# Reading a Nanobody Interface on a Metalloprotease, One Mutation at a Time

The target is a metalloprotease, one of the enzymes that use a bound metal ion to cut peptide bonds; the chain shown may be one domain of it.

Target sequence: MGVRVRTAVTPNGWWGAYDHRRRLITLRPGLGPIQLKCTLMHELGHAHYGHTGVTGKQEALANRWAAYRLIDFEDMLEVASVEQSSTGVAAALEVMPDVLETYLQLLTRAQLGALRSAALSRVA

The binder is a nanobody, a single antibody domain that reaches its target mainly through three loops, CDR1, CDR2 and CDR3. Both chains are numbered sequentially as shown, not by an antibody scheme.

Starting nanobody: DVQLVESGGGLVQPGGSLRLSCAASGRVSSNTTFGWFRQAPGKAREFVVAILIGGAINDAVSLEGRFTISRDNAKNTVYLQINSLRPEDTAVYYCASTTQLDVEPLIREGGWDYWGQGTLVTVSS

No nanobody described here was ever made or tested: the structures are computed models, and every effect on binding is a prediction.

The site on the target has two characters. One is an edge of strand, from Val3 to Thr7, with Gly2 beside it. It offers backbone groups for hydrogen bonding, and its side chains alternate between oily (Val3, Val5) and positively charged (Arg4, Arg6). The other is a helical surface. Leu36, Leu40, Met41, Leu44 and Trp65 make it largely greasy, while Lys37 and Arg69 add positive charge.

In the starting model, CDR2 of the nanobody did most of the work. Its Leu52 lay against the target's Val5 and Leu40, Ile53 against Lys37, Leu40 and Met41, and Ala56 against Val5. The backbone of Ile57 formed hydrogen bonds with the backbone of Val3 and Val5, and Asp59 made a salt bridge with Arg4. From CDR3, Leu101 rested on Lys37.

Each round below started from the best design so far. A mutation was carried forward only if the predicted ranking improved.

## Round 1: L52R

What the L52R variant did to predicted binding, relative to the starting design, was reduce it, and by a large margin. Leu52, in CDR2, had been in contact with the target's Val5 and Leu40. With Arg52 in its place, the modelling gave no reliable position for the residue. A likely reason is that a charged side chain suited these two oily neighbours poorly. The starting design remained the best so far.

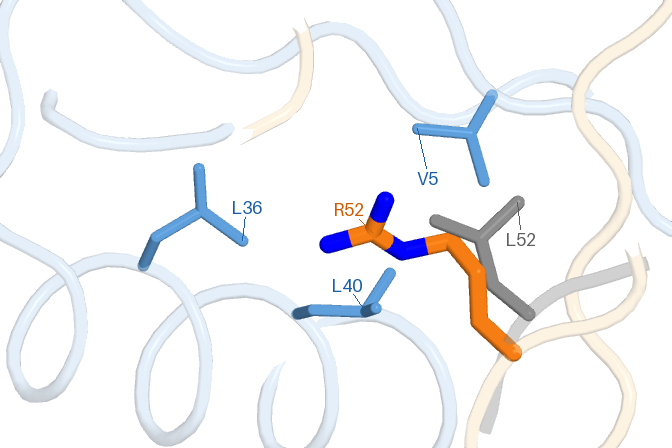
Close-up of L52R, with the old side chain in gray, the new one in orange, and the target's Val5, Leu36 and Leu40 in blue. These views use one predicted model apiece and draw its polar contacts as dashes; only those that persist from model to model count as bonds in the text.

## Round 2: I57L

The predicted binding call for I57L was improved relative to the best design so far, by a plain margin. Residue 57 sits in CDR2 beside the target's strand edge. Its backbone hydrogen bonds with Val3 and Val5 were kept, and the Leu57 side chain now also rested on Arg4. Nearby, the binder's Ala56 gained contact with Leu44. The added contact may account for the gain, since leucine and isoleucine are equally oily and similar in size. I57L was carried forward.

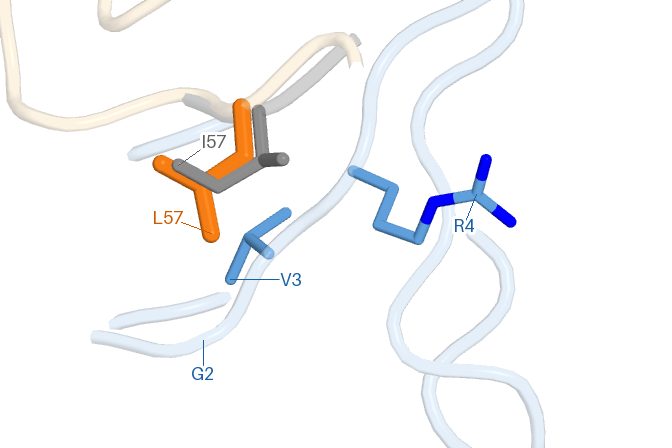
Close-up of I57L beside the target's Gly2, Val3 and Arg4.

## Round 3: N58H

The outcome of N58H for predicted engagement of the target was a plain improvement. Asn58, next along CDR2, had made only slight contact with Val5. His58 placed a side-chain hydrogen bond on the backbone of that same target residue. Ala56 lost its recent contact with Leu44, so the change was not all gain. The new polar interaction probably outweighed that loss. N58H joined I57L in the best design so far.

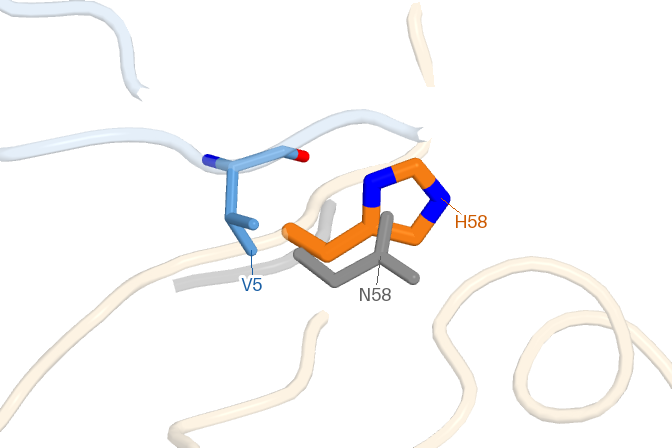
Close-up of N58H beside the target's Val5.

## Round 4: L52T + G55P

With L52T and G55P applied together, contact with the target was predicted to weaken severely. Both residues are in CDR2. Leu52 had been resting on the target's Val5, while Gly55 had only grazed Val3. Neither Thr52 nor Pro55 could be placed with confidence. Threonine is smaller and more polar than leucine, so it may have offered Val5 less, but the round cannot divide the loss between the two mutations. The best design so far was unchanged.

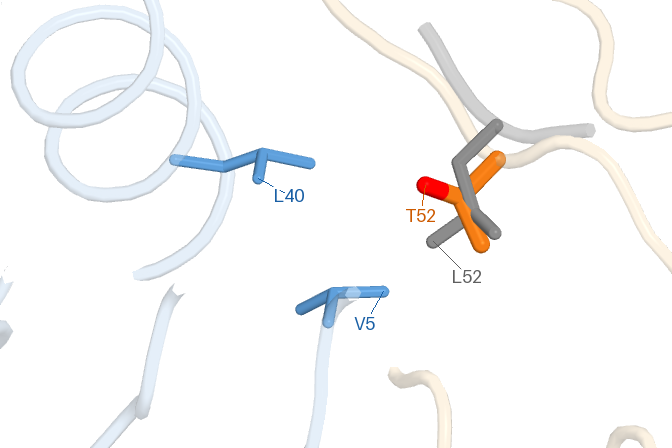
Close-up of L52T, with the variant laid onto the earlier design's pose, near the target's Val5 and Leu40.

## Round 5: N31Y + A56M

What the N31Y + A56M variant did to predicted binding was reduce it sharply relative to the best design so far. Asn31, in CDR1, had been in light contact with the target's Lys37 and Glu94; Ala56, in CDR2, had sat against Val5. The model was not sure where either replacement would go. Both new side chains are much larger than the old ones, and crowding is a possible cause, though which mutation did the harm is unknown. Neither was kept.

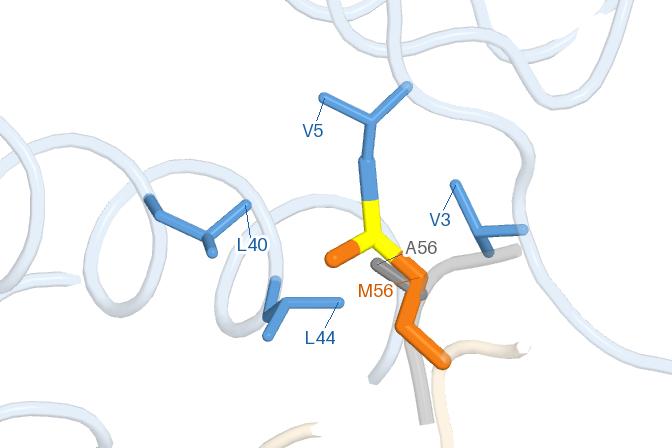
Close-up of A56M near the target's Val3, Val5, Leu40 and Leu44.

## Round 6: G54I + D102L

The predicted binding call for G54I + D102L was strongly weakened relative to the best design so far. In CDR2, Gly54 had lightly touched the target's Met41 and Leu44; in CDR3, Asp102 had done the same with Leu36. Two oily side chains facing oily neighbours might look promising, yet neither got a dependable placement. The contacts do not explain why, and the two mutations were not tested apart. The best design so far stood.

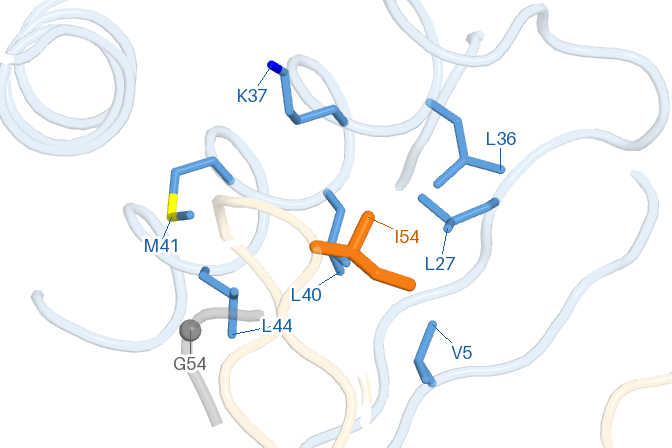
Close-up of G54I, with the variant laid onto the earlier design's pose, near the target's Val5, Leu27, Leu36, Lys37, Leu40, Met41 and Leu44.

## Round 7: V103K

The outcome of V103K for predicted engagement of the target was a large loss. Val103, in CDR3, had been pressed against the target's Val5, one oily side chain on another. Lys103 had no trustworthy position in the model. Because this mutation was made alone, the loss belongs to it. The likeliest reason is that lysine put a positive charge where an oily contact had been. Val103 stayed.

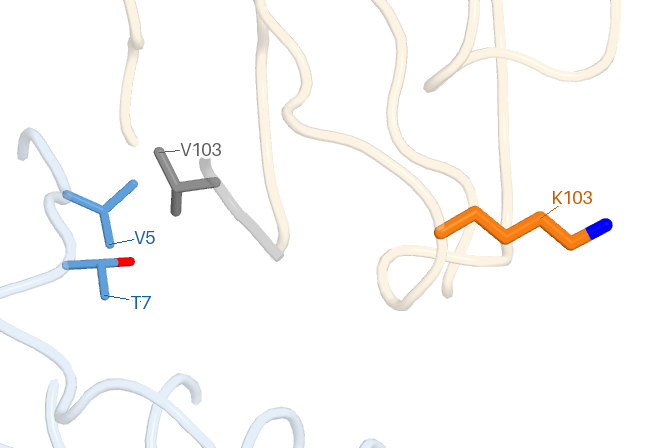
Close-up of V103K, with the variant laid onto the earlier design's pose, near the target's Val5 and Thr7.

## Round 8: A56V + V103K

When A56V and V103K were applied together, contact with the target was predicted to weaken by a large margin. Both original residues, Ala56 in CDR2 and Val103 in CDR3, had rested on the target's Val5, and the model lost confidence in both replacements. V103K had already been predicted to be very damaging alone, which may be enough to explain this result. Whether Val56 would help or hurt by itself cannot be told from this pair. The best design so far did not change.

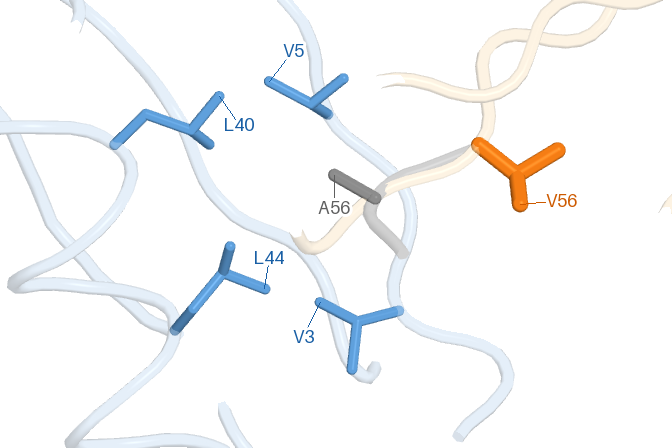
Close-up of A56V, with the variant laid onto the earlier design's pose, near the target's Val3, Val5, Leu40 and Leu44.

## Round 9: N31M + G54E

What the N31M + G54E variant did to predicted binding was improve it plainly over the best design so far. Asn31 and Gly54 had each made only light contact. Met31 now lay on the target's Lys37, and Glu54 reached Met41, Leu44 and Trp65. Elsewhere in the binder, Ile53 gained Leu44, Asp102 gained Leu36 and Val103 gained Arg6. There was a price: Leu52 and Ala56 both lost their contact with Val5, and Asp59 lost its salt bridge with Arg4. The broader hold on the helical surface may have more than paid for this, but the credit cannot be split between the two mutations. Both were carried forward.

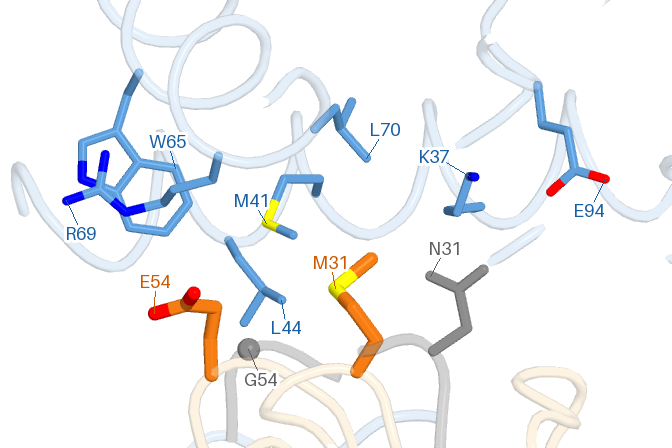
Close-up of G54E and N31M near the target's Lys37, Met41, Leu44, Trp65, Arg69, Leu70 and Glu94.

## Round 10: I53L

The predicted binding call for I53L was essentially unchanged relative to the best design so far. Ile53, in CDR2, had been in contact with the target's Leu40, Met41 and Leu44; Leu53 kept the first two and lost Leu44. Met31 let go of Lys37, while Leu101 picked up Leu36. An even result is reasonable for two oily side chains of nearly equal size. With no gain to carry forward, Ile53 stayed.

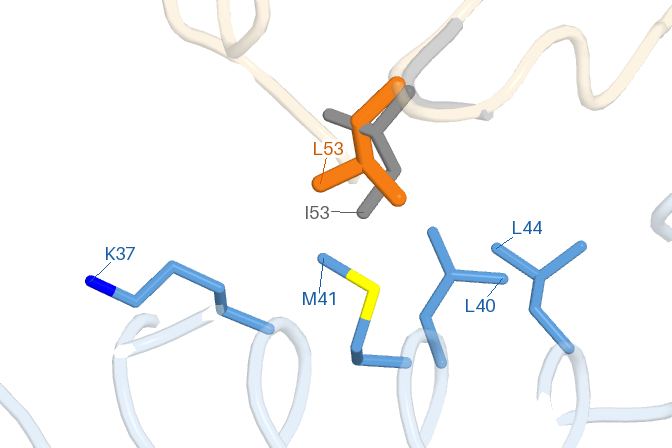
Close-up of I53L near the target's Lys37, Leu40, Met41 and Leu44.

## Round 11: G55H

The outcome of G55H for predicted engagement of the target was a large loss. Gly55, in CDR2, had made only slight contact with the target's Val3, so little direct interaction was at stake. Even so, His55 could not be positioned reliably. Glycine has no side chain beyond a hydrogen, and the much bulkier histidine may not have fitted. Gly55 was retained.

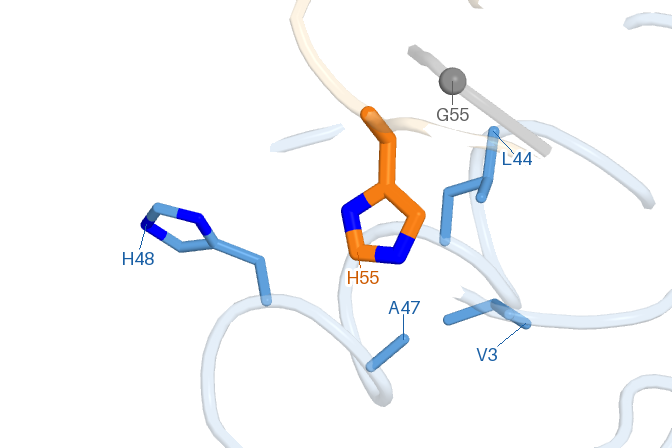
Close-up of G55H near the target's Val3, Leu44, Ala47 and His48.

## Round 12: E54M

When E54M was applied, contact with the target was predicted to weaken, plainly though not drastically. Met54 still touched the same three target residues as Glu54: Met41, Leu44 and Trp65. Met31, however, lost its contact with Lys37. Since the local contacts survived, the missing negative charge may have mattered, with the target's positive Arg69 close by. Glu54 remained in the best design so far.

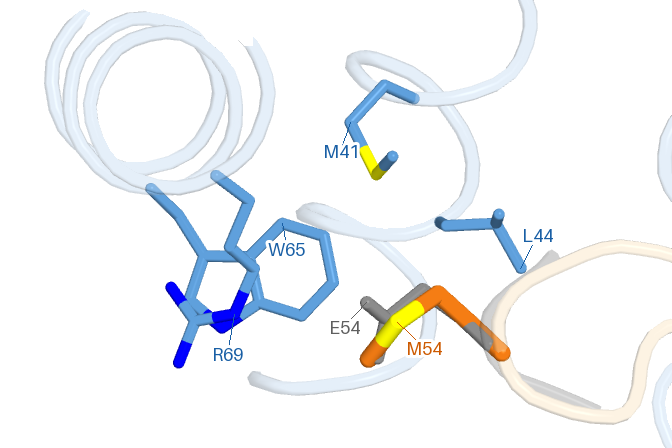
Close-up of E54M near the target's Met41, Leu44, Trp65 and Arg69.

## Round 13: L52V + L57Q

What the L52V + L57Q variant did to predicted binding was reduce it greatly relative to the best design so far. By this stage Leu52 was only lightly in touch with the target's Leu40, whereas the backbone of Leu57 was still hydrogen-bonded to Val3 and Val5. Confidence in the placement of both CDR2 residues was lost. Swapping oily Leu57 for polar glutamine is one possible cause, but the mutations were not separated. Both leucines stayed.

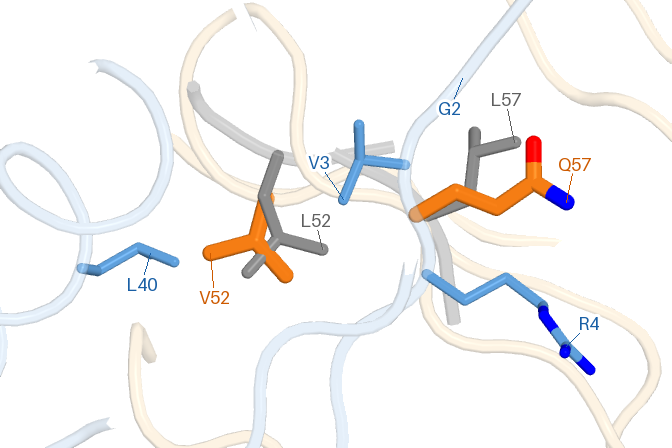
Close-up of L57Q and L52V near the target's Gly2, Val3, Arg4 and Leu40.

## Round 14: E54R + V103L

The predicted binding call for E54R + V103L was strongly weakened relative to the best design so far. Arg54 still lay against the target's Met41, Leu44 and Trp65, and Leu103 still met Val5 and Arg6. Asp59 even regained its salt bridge with Arg4, and Leu101 gained Leu36. Against that, His58 lost its hydrogen bond to the backbone of Val5, and Arg54 sat near Arg69. Repulsion between those like charges is a plausible reason, although V103L was present too. Neither mutation was kept.

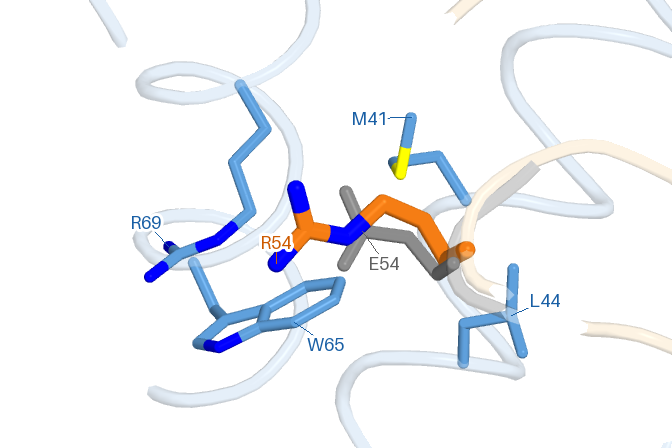
Close-up of E54R near the target's Met41, Leu44, Trp65 and Arg69.

## Round 15: D59Y

The outcome of D59Y for predicted engagement of the target was a large loss. Asp59, at the far end of CDR2, had been making only faint contact with the target's Arg4 since its salt bridge disappeared in round 9. Tyr59 could not be placed with any certainty. A large aromatic ring may have been too big for a spot that held a small side chain. Asp59 stayed.

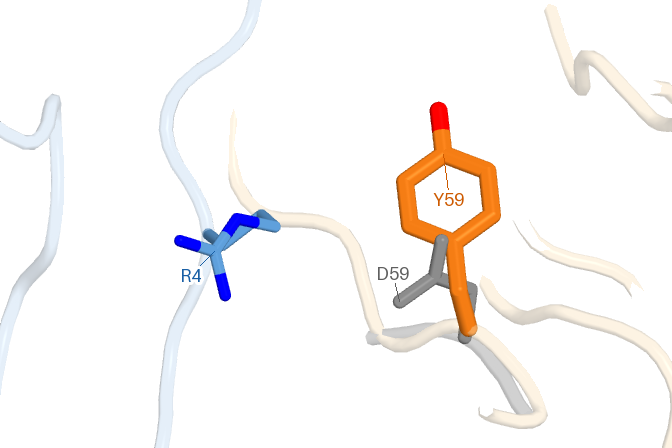
Close-up of D59Y, with the variant laid onto the earlier design's pose, near the target's Arg4.

## Round 16: D59S

When D59S was applied, contact with the target was predicted to persist essentially unchanged overall. Ser59 itself had no lasting contact with the target, but Asp59 had offered Arg4 very little in this design. Serine is also small, so it probably disturbed little around it. With no predicted advantage, the mutation was not carried forward.

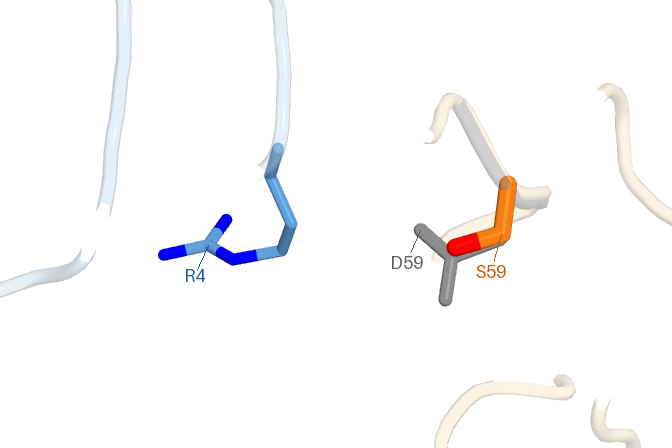
Close-up of D59S near the target's Arg4.

## Round 17: L57D

What the L57D variant did to predicted binding was reduce it by a large margin relative to the best design so far. Leu57 had its backbone hydrogen-bonded to the target's Val3 and Val5. Asp57 had no settled position in the model, so that pairing could not be relied on. Exchanging an oily side chain for a charged one probably suited this position badly. Leu57 was kept.

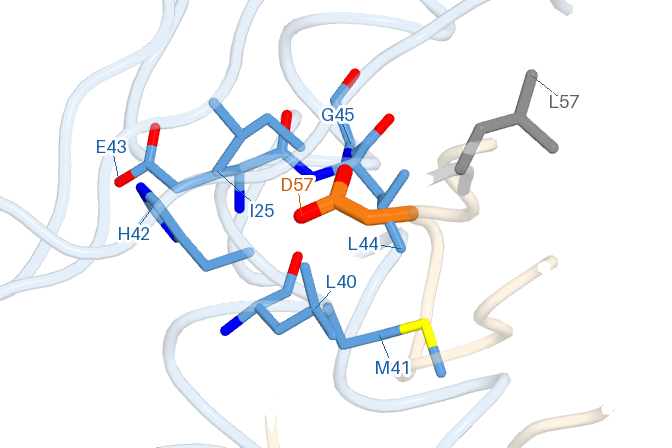
Close-up of L57D, with the variant laid onto the earlier design's pose, near the target's Ile25, Leu40, Met41, His42, Glu43, Leu44 and Gly45.

## Round 18: L101S

The predicted binding call for L101S was strongly weakened relative to the best design so far. Leu101, in CDR3, had rested on the target's Lys37. Ser101 lost that contact and only brushed Leu36 and Leu40. Serine is smaller and more polar than leucine, so it probably had too little oily surface to offer here. Leu101 stayed.

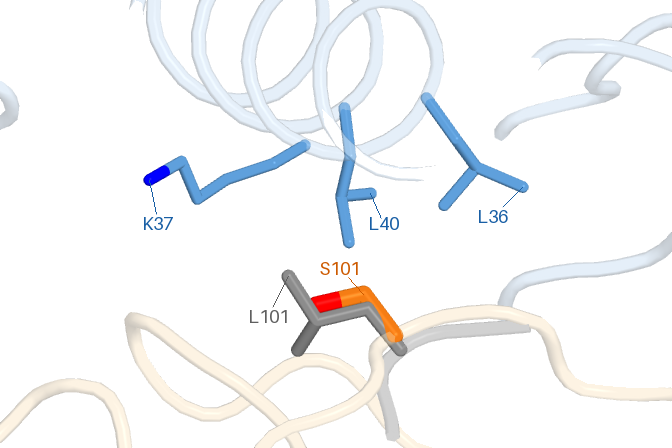
Close-up of L101S near the target's Leu36, Lys37 and Leu40.

## The best design overall

The best design overall was the one reached in round 9, carrying N31M, G54E, I57L and N58H. It was predicted to bind far better than the starting nanobody, and its interface was modelled with confidence.

Best design: DVQLVESGGGLVQPGGSLRLSCAASGRVSSMTTFGWFRQAPGKAREFVVAILIEGALHDAVSLEGRFTISRDNAKNTVYLQINSLRPEDTAVYYCASTTQLDVEPLIREGGWDYWGQGTLVTVSS

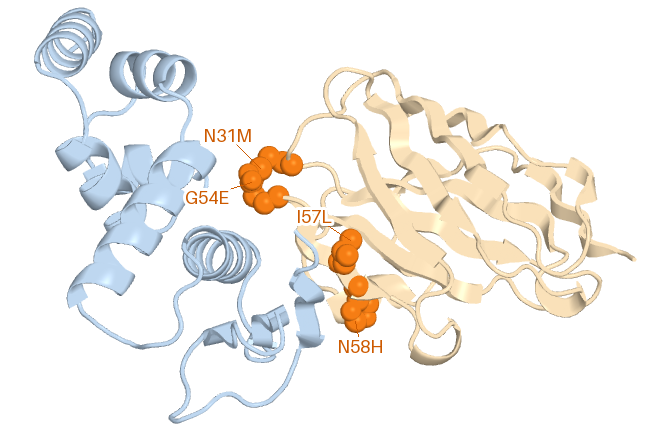
The whole complex, with the target in pale blue, the nanobody in pale orange, and the side chains that differ from the start as orange spheres.

## What this target wants from a binder

The predictions favor a binder that holds the strand edge and the helical surface at once. At the strand, position 57 pairs through its backbone with the target's Val3 and Val5, and it favors an oily side chain: leucine improved on isoleucine, while aspartate was very damaging. Glutamine also failed there, but alongside another mutation. Position 58 favors a side chain that can hydrogen-bond to Val5's backbone, as histidine did.

On the helical surface, position 53 wants an oily side chain, with isoleucine and leucine about equal. Position 101 also wants one, since serine cost a great deal. Position 103 should stay oily to meet Val5; lysine was harmful there, and leucine was never tried alone. Position 54 appears to favor glutamate, which touches Met41, Leu44 and Trp65 near the positive Arg69. Methionine was worse, and arginine much worse in a pair. Met31 seems a useful partner on Lys37, but it arrived with Glu54, so its own share is unknown.

Some positions call mainly for restraint. Leu52 is best left alone: arginine was clearly harmful, and threonine and valine failed only in pairs. Gly55 did not tolerate histidine, and proline failed there in company. Ala56 has no clean test, as both larger replacements came with other mutations. Position 59 accepted serine but not tyrosine, which suggests that small size matters more there than charge. In short, the predictions favor oily contacts where the target is oily, a negative charge near Arg69, and no added bulk or positive charge where the fit is already close.